Side-chain replacements in a minibinder against a bacterial S1 motif domain-containing protein

Target sequence: MELLGIVTNITNFGVFVDIGVHQDGLVHISQLSDRFVTDPTQVIRLHQHVRVCVVEVDMHRKRIGLSMKNIKQ

Starting binder sequence (91 residues): MSIVNKAYKIFQEMNEAWQKVLAERTPKNKREYKRVAKEFLDEMDENFGDLDEDELKARLRREGDYDPFDMDIMAETYLYWRALRKKLLSQ

Predicted starting complex, target first:
């Protein structure tokens, strides 16, 4: 299921995305693109609107794993 | 301090150095980030370089004092950068 979200933070290991819930999800750097990405800011900008899918939920830690791979932006 | 906890402290240091690069993209900040990133990769290679993803995650979760999700992030980040470094050397 694809969701729309807004990039809220960019780290060296990925980007955090607000998907309209209490907790941001994380798009790990391996999930940002079908190609290798050395600097996330080359493919993602702060406050960018992105399409993502949920790939992992940890209910105990309230952590959401997201992906942008194989998703038309 | 355990080997896993030492590695995670370096991982945190790497993220802090990255934030400085984002705030101000100077040659000094970029060099510091590259230095800490190399330190992280070398530490992970030395201690865990022969493990596959499942083995690595299991060991980090078992031996570290940090949240398992943060251990998974560290593992995935190491494997991603290791694969990238290997790809660049083969070109």
């Amino acid at each position: 299921m694809e969701l729309l979200g807004i990039v809220t933070n960019i780290t060296n290991f990925g980007v955090f995305v607000d998907i309209g819930v209490h907790q941001d999800g994380l798009v790990h750097i391996s999930q940002l693109s079908d190609r290798f990405v050395t600097d996330p800011t080359q493919v993602i900008r702060l406050h960018q609107h992105v399409r993502v899918c949920v790939v992992e939920v940890d209910m105990h830690r309230k952590r959401i794993g997201l992906s942008m791979k194989n998703i038309k932006q | 301090m355990s080997i896993v906890n030492k590695a995670y402290k370096i991982f945190q240091e790497m993220n802090e150095a990255w934030q400085k690069v984002l705030a101000e993209r100077t040659p000094k900040n970029k060099r510091e980030y590259k230095r800490v990133a190399k330190e992280f990769l070398d530490e992970m290679d030395e201690n865990f370089g022969d493990l596959d993803e499942d083995e690595l995650k299991a060991r980090l979760r078992r031996e570290g004092d940090y949240d398992p999700f943060d251990m998974d992030i560290m593992a995935e980040t190491y494997l991603y950068w290791r694969a990238l470094r290997k790809k660049l050397l083969s070109q």

The site on the target ran from Ile10, Thr11, Asn12 and Phe13, across a strand bearing Leu26 and His28, to Ile29, Ser30 and the stretch from Arg35 to Thr41. Glu56, Arg61 and Arg63 formed a charged edge. The binder met this surface mainly with helices 1 and 4. All structures and outcomes here were computed by a structure prediction model, and real binding may differ. Each design was made from and compared with the best so far, called the working design. Replacements always refer to binder residues.

Design 1. Phenylalanine 11 was changed to tyrosine and tryptophan 81 to aspartate. Phe11 had rested against target Phe13, and Trp81 against target Ile29 and Thr38. The result was neither a better nor a poorer predicted binder, and the starting sequence remained the working design. Tyr11 only grazed Phe13, Asp81 made no lasting contact, and binder Tyr33 left target Asn12. The contacts did not explain why these losses were tolerated.

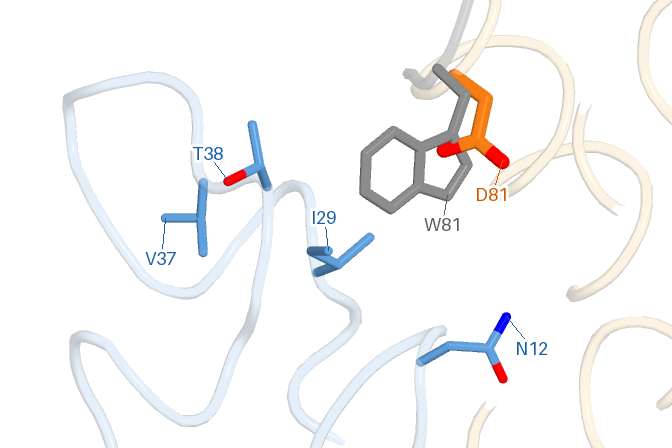
Tryptophan 81 to aspartate near target Asn12, Ile29, Val37 and Thr38, with the old side chain gray, the new one orange and target residues blue. Throughout, dashed lines are the polar contacts of just the one model drawn; the discussion ignores those that don't recur across predictions.

Design 2. Tryptophan 18, which lay against target Thr11, Asn12, Asp39 and Pro40, was changed to asparagine, and glutamate 76, against target His28, to tyrosine. This was a far poorer predicted binder and was dropped. The model could not place it reliably, so no new contacts could be assigned. Removing the broad indole ring may have mattered, but the replacements could not be separated.

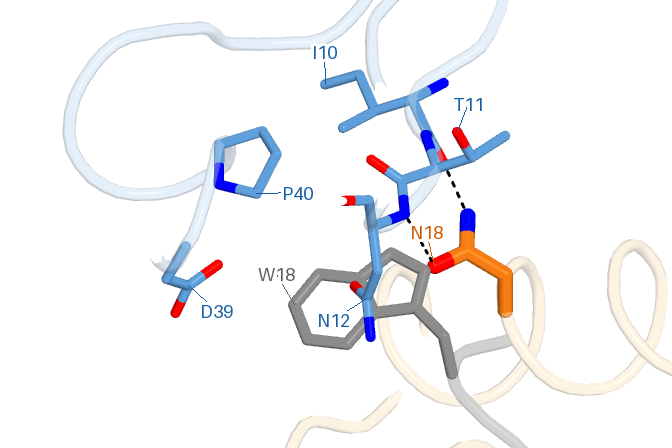
Tryptophan 18 to asparagine, with target Ile10, Thr11, Asn12, Asp39 and Pro40.

Design 3. The only replacement was tryptophan 18 to serine, at the helix 1 position that spanned target Thr11, Asn12, Asp39 and Pro40. A poorer predicted binder resulted, and the working design stood. Ser18 reached only Asn12. Serine was probably too small to bridge the two target segments that the ring had covered.

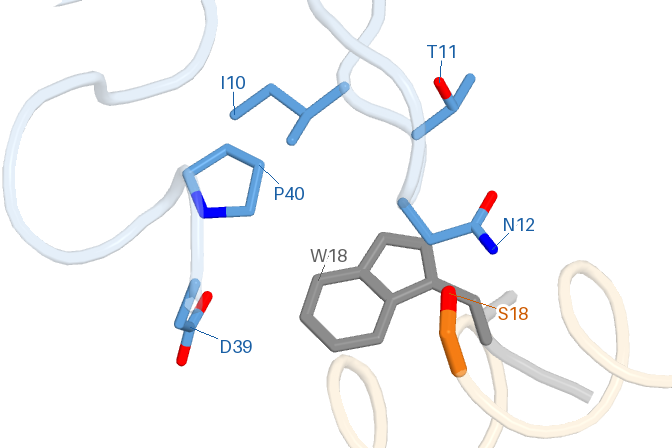
Tryptophan 18 to serine, with target Ile10, Thr11, Asn12, Asp39 and Pro40.

Design 4. In helix 4, tryptophan 81, which touched target Ile29 and Thr38, was changed to threonine. The design was a poorer predicted binder and was set aside. Thr81 had no persistent partner on the target. Lost contact may not have been the whole cause, since Asp81 had been tolerated alongside Tyr11. Threonine also branches at its beta carbon, which tends to suit helices badly.

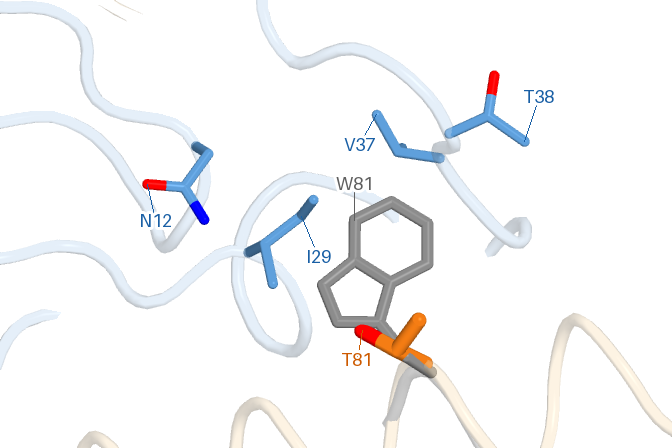
Tryptophan 81 to threonine, with target Asn12, Ile29, Val37 and Thr38.

Design 5. Arginine 25 was changed to glutamate and tyrosine 80 to phenylalanine. From its loop, Arg25 had formed a salt bridge with target Asp39 and a hydrogen bond with Thr41. Tyr80 had contacted target Ile29, Ser30 and Phe36 and hydrogen-bonded to the Val37 backbone. The pair gave a far poorer predicted binder, which was not kept. Its position on the target was uncertain. Repulsion from Asp39 and loss of the tyrosine hydroxyl were both plausible causes.

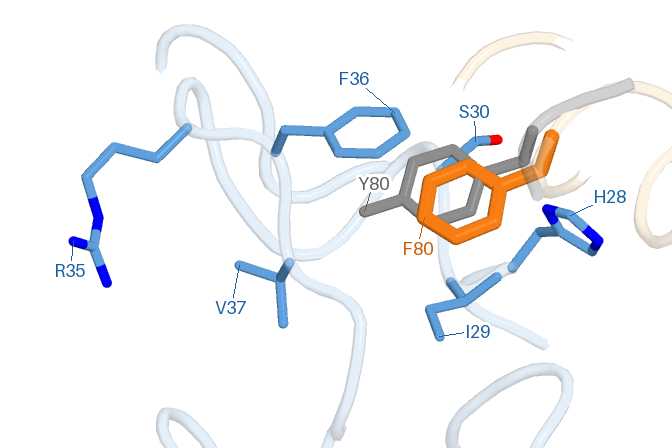
Tyrosine 80 to phenylalanine, with target His28, Ile29, Ser30, Arg35, Phe36 and Val37.

Design 6. Proline 68, which just brushed target Arg61, was changed to tyrosine, and tryptophan 81, beside target Ile29 and Thr38, to valine. This design, a far poorer predicted binder, was discarded. Tyr68 still only brushed Arg61, while Val81 held no stable contact. Valine may have shared the shortness and branching problems of threonine, although removing a proline near the start of helix 4 could also have contributed.

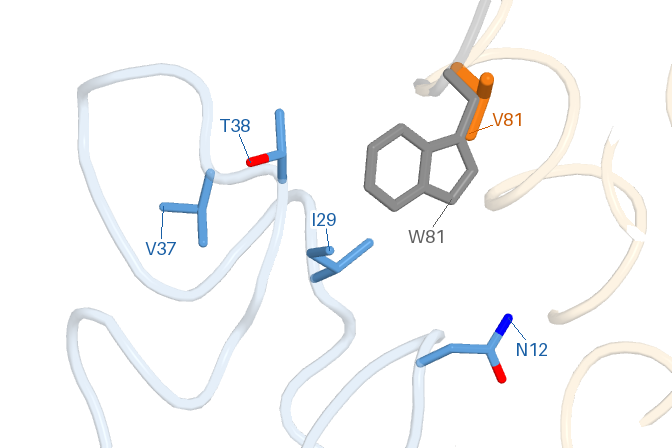
Tryptophan 81 to valine, with target Asn12, Ile29, Val37 and Thr38.

Design 7. Aspartate 70 was changed to glutamine and tryptophan 81 to isoleucine. Asp70 had made marginal contact with target Arg63, and Trp81 had covered target Ile29 and Thr38. The outcome was a far poorer predicted binder, leaving the working design unchanged. Gln70 remained marginal, and Ile81 did not settle against the target. Hydrophobicity alone seemed insufficient at position 81, though losing a negative charge near Arg63 might have added to the effect.

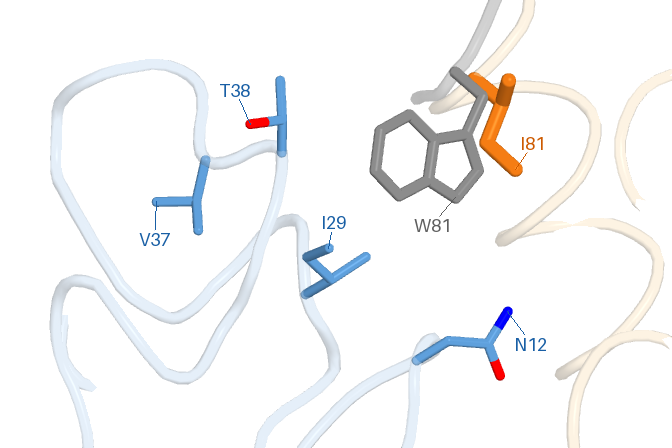
Tryptophan 81 to isoleucine, with target Asn12, Ile29, Val37 and Thr38.

Design 8. Tryptophan 18 was changed to glutamate and tyrosine 33, in helix 2, to aspartate. Both rings had touched target Asn12, and Trp18 also Thr11, Asp39 and Pro40. The replacements produced a far poorer predicted binder and were not retained. Glu18 kept the Asn12 contact but put a negative charge near target Asp39, and Asp33 lost touch with the target. Repulsion probably compounded the loss of aromatic surface.

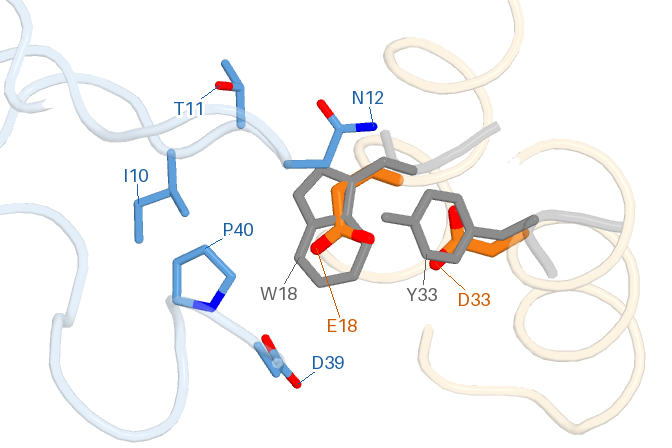
Tryptophan 18 to glutamate and tyrosine 33 to aspartate, with target Ile10, Thr11, Asn12, Asp39 and Pro40.

Design 9. Asparagine 15 was changed to aspartate and tryptophan 18 to phenylalanine. Asn15 had only skimmed target Thr11, Asn12 and Phe13, whereas Trp18 had pressed on Thr11, Asn12, Asp39 and Pro40. This was a better predicted binder and became the working design. Asp15 contacted Thr11 and hydrogen-bonded to the Asn12 backbone, while Phe18 lay against Ile10, Thr11, Asn12 and Asp39. A carboxylate is a good acceptor for a backbone NH, and phenylalanine preserved a broad ring. Either or both could have supplied the gain.

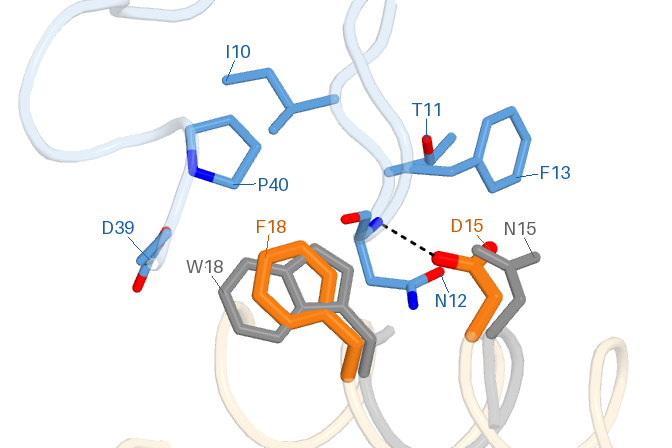
Tryptophan 18 to phenylalanine and asparagine 15 to aspartate, with target Ile10, Thr11, Asn12, Phe13, Asp39 and Pro40.

Design 10. Aspartate 67, a loop residue salt-bridged to target Arg61 and Arg63, was changed to serine. Tyrosine 80, which touched target Ile29, Ser30, Phe36 and Val37 and bonded to the Val37 backbone, was changed to histidine. The design was about as good a predicted binder as the working design, which stayed in place. Ser67 touched Arg61 without the salt bridges, and His80 retained Ile29, Val37 and the hydrogen bond. Binder Lys87 gained target Thr38, and Phe18 traded Asp39 for Pro40. Histidine, a ring able to donate a hydrogen bond, apparently filled much of tyrosine's role.

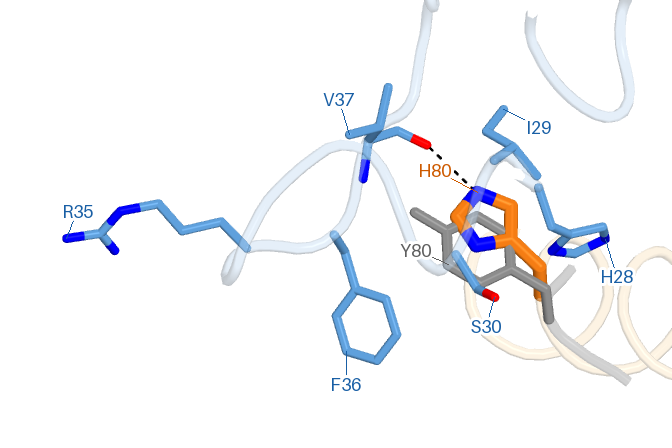
Tyrosine 80 to histidine, with target His28, Ile29, Ser30, Arg35, Phe36 and Val37.

Design 11. Phenylalanine 69, which leaned on target Arg63 from helix 4, was changed to tryptophan. This single replacement made a better predicted binder and was carried forward. Trp69 also leaned on Arg63. Binder Phe18 shifted from target Asp39 to Pro40, Asp67 eased away from Arg61, and Asp72 no longer sat near the like-charged target Glu56. The larger ring may have offered arginine a better surface, though the contacts did not establish this.

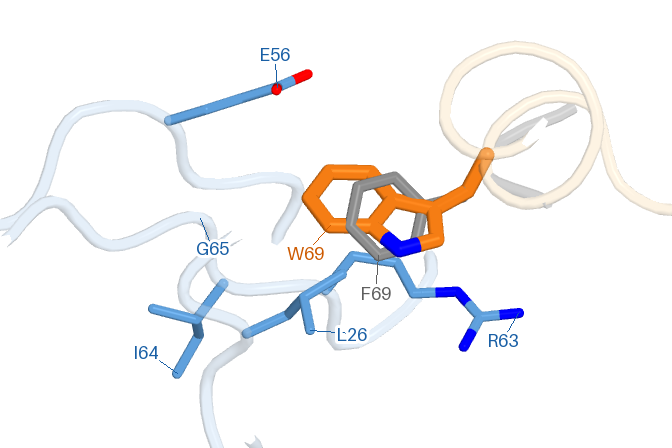
Phenylalanine 69 to tryptophan, with target Leu26, Glu56, Arg63, Ile64 and Gly65.

Design 12. Glutamate 76, against target His28, was changed to lysine, and tryptophan 81, against target Ile29 and Thr38, to phenylalanine. Together they gave a better predicted binder, the new working design. Lys76 kept His28 and Phe81 kept Ile29. Binder Phe18 exchanged target Ile10 and Pro40 for Asp39, Arg25 lost its salt bridge, and Asp72 again approached Glu56, so the contacts did not account for the gain. Lysine may have suited the charge near Glu56, and phenylalanine preserved a ring at Ile29, but neither was tested alone.

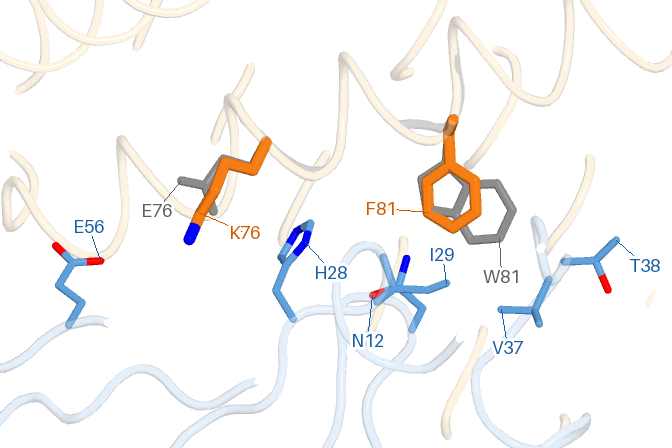
Tryptophan 81 to phenylalanine and glutamate 76 to lysine, with target Asn12, His28, Ile29, Val37, Thr38 and Glu56.

Design 13. Leucine 22, in helix 1 and touching target Ile10, was changed to phenylalanine. The design was a poorer predicted binder and was not adopted. Yet Phe22 reached target Thr41 and Leu46 as well as Ile10, and binder Phe18 regained Ile10 and Pro40. The added contacts did not explain the decline; the rigid ring may have fitted less comfortably than leucine.

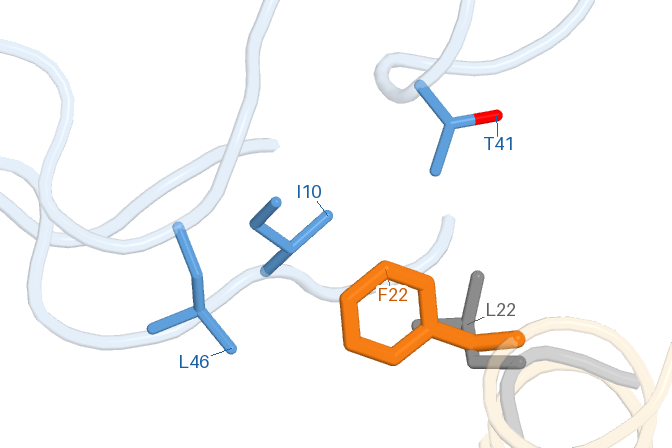
Leucine 22 to phenylalanine, with target Ile10, Thr41 and Leu46.

Design 14. Tryptophan 69 was changed back to phenylalanine, and tyrosine 80 to glutamine. In the working design, Trp69 spread over target Glu56, Arg63, Ile64 and Gly65, while Tyr80 met Ile29, Ser30, Phe36 and the Val37 backbone. A far poorer predicted binder emerged and was dropped. Phe69 touched only Leu26 and Arg63, but Gln80 kept tyrosine's partners and hydrogen bond. Among other shifts, binder Arg25 lost target Thr41 and Lys87 lost Phe36. Undoing the earlier gain at position 69 probably contributed, and flexible glutamine may have substituted badly for a ring.

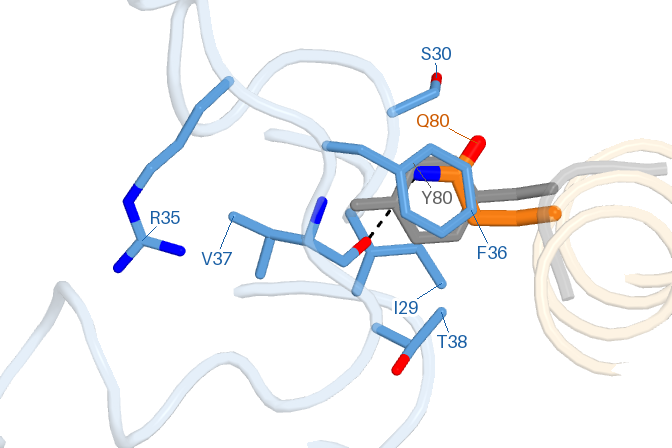
Tyrosine 80 to glutamine, with target Ile29, Ser30, Arg35, Phe36, Val37 and Thr38.

Design 15. Lysine 76, next to target His28, was changed to tyrosine, and phenylalanine 81, next to target Ile29, to isoleucine. The working design was retained, as this was a far poorer predicted binder. Tyr76 still touched His28, which binder Ile73 now also reached, but Ile81 had no firm contact and Trp69 lost target Gly65. Branching at position 81 was again a likely factor, although Tyr76 had also appeared in a far poorer design before.

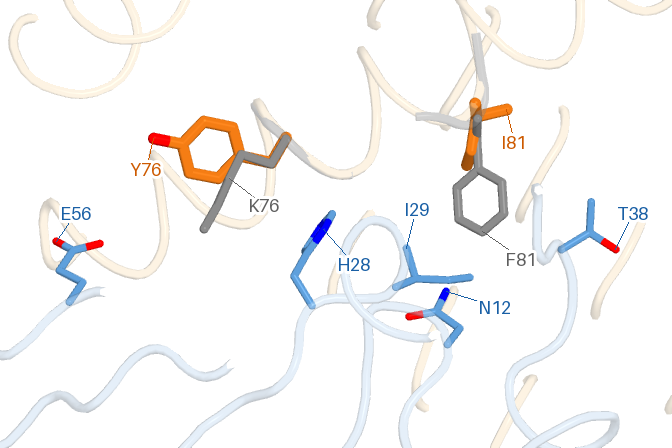
Lysine 76 to tyrosine and phenylalanine 81 to isoleucine, with target Asn12, His28, Ile29, Thr38 and Glu56.

Design 16. Leucine 84 was changed to histidine and lysine 87 to glutamate. Both had touched target Phe36, and Leu84 also Thr38. As a predicted binder the design was essentially unchanged, and it was not carried forward. Both new residues stayed on Phe36. The Thr38 contact and that of binder Ala83 with Phe36 disappeared, while Phe18 regained target Pro40 and Arg25 its salt bridge to Asp39. This end of helix 4 seemed tolerant, though gains and losses may have cancelled.

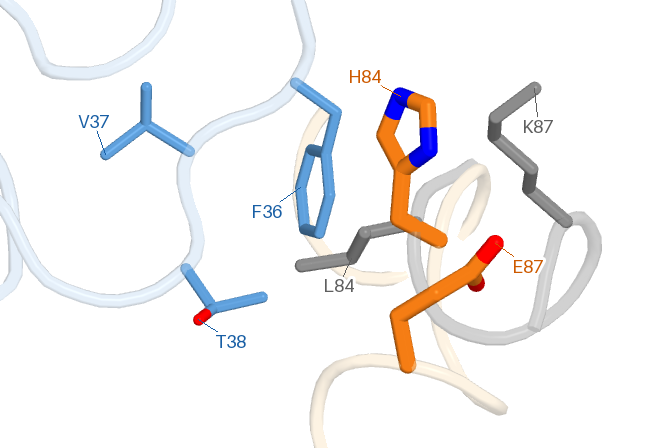
Leucine 84 to histidine and lysine 87 to glutamate, with target Phe36, Val37 and Thr38.

The best overall was design 12, carrying Asp15, Phe18, Trp69, Lys76 and Phe81. It was a far better predicted binder than the starting design, and its interface was modelled with confidence.

Final binder sequence: MSIVNKAYKIFQEMDEAFQKVLAERTPKNKREYKRVAKEFLDEMDENFGDLDEDELKARLRREGDYDPWDMDIMAKTYLYFRALRKKLLSQ

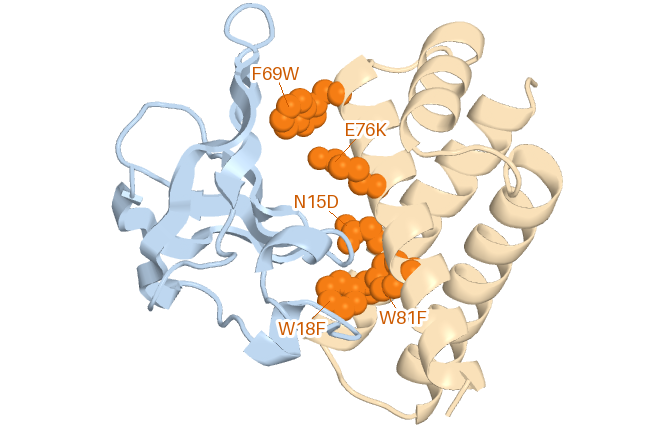
The final complex, with the target pale blue, the binder pale orange and the side chains that differ from the start as orange spheres.

For this target, the predictions favored aromatic rings at the main contact points: binder position 18 over target Thr11, Asn12 and Asp39, tryptophan at 69 against Arg63, and phenylalanine at 81 against Ile29. At position 80 they favored a ring that could hydrogen-bond to the target Val37 backbone. Asp15, bonded to the target Asn12 backbone, and Lys76, beside target His28, each improved the prediction as part of a pair. Binder Gln19, Ile73 and Thr77 held target Ile10, Phe13 and His28 but were never varied.

The predictions disfavored small or polar residues at position 18, beta-branched residues at 81 and phenylalanine in place of Leu22. On evidence from paired replacements only, they also disfavored tyrosine at 76 and negative charge at 18 or 25, near target Asp39. Extra contacts did not by themselves make a better predicted binder.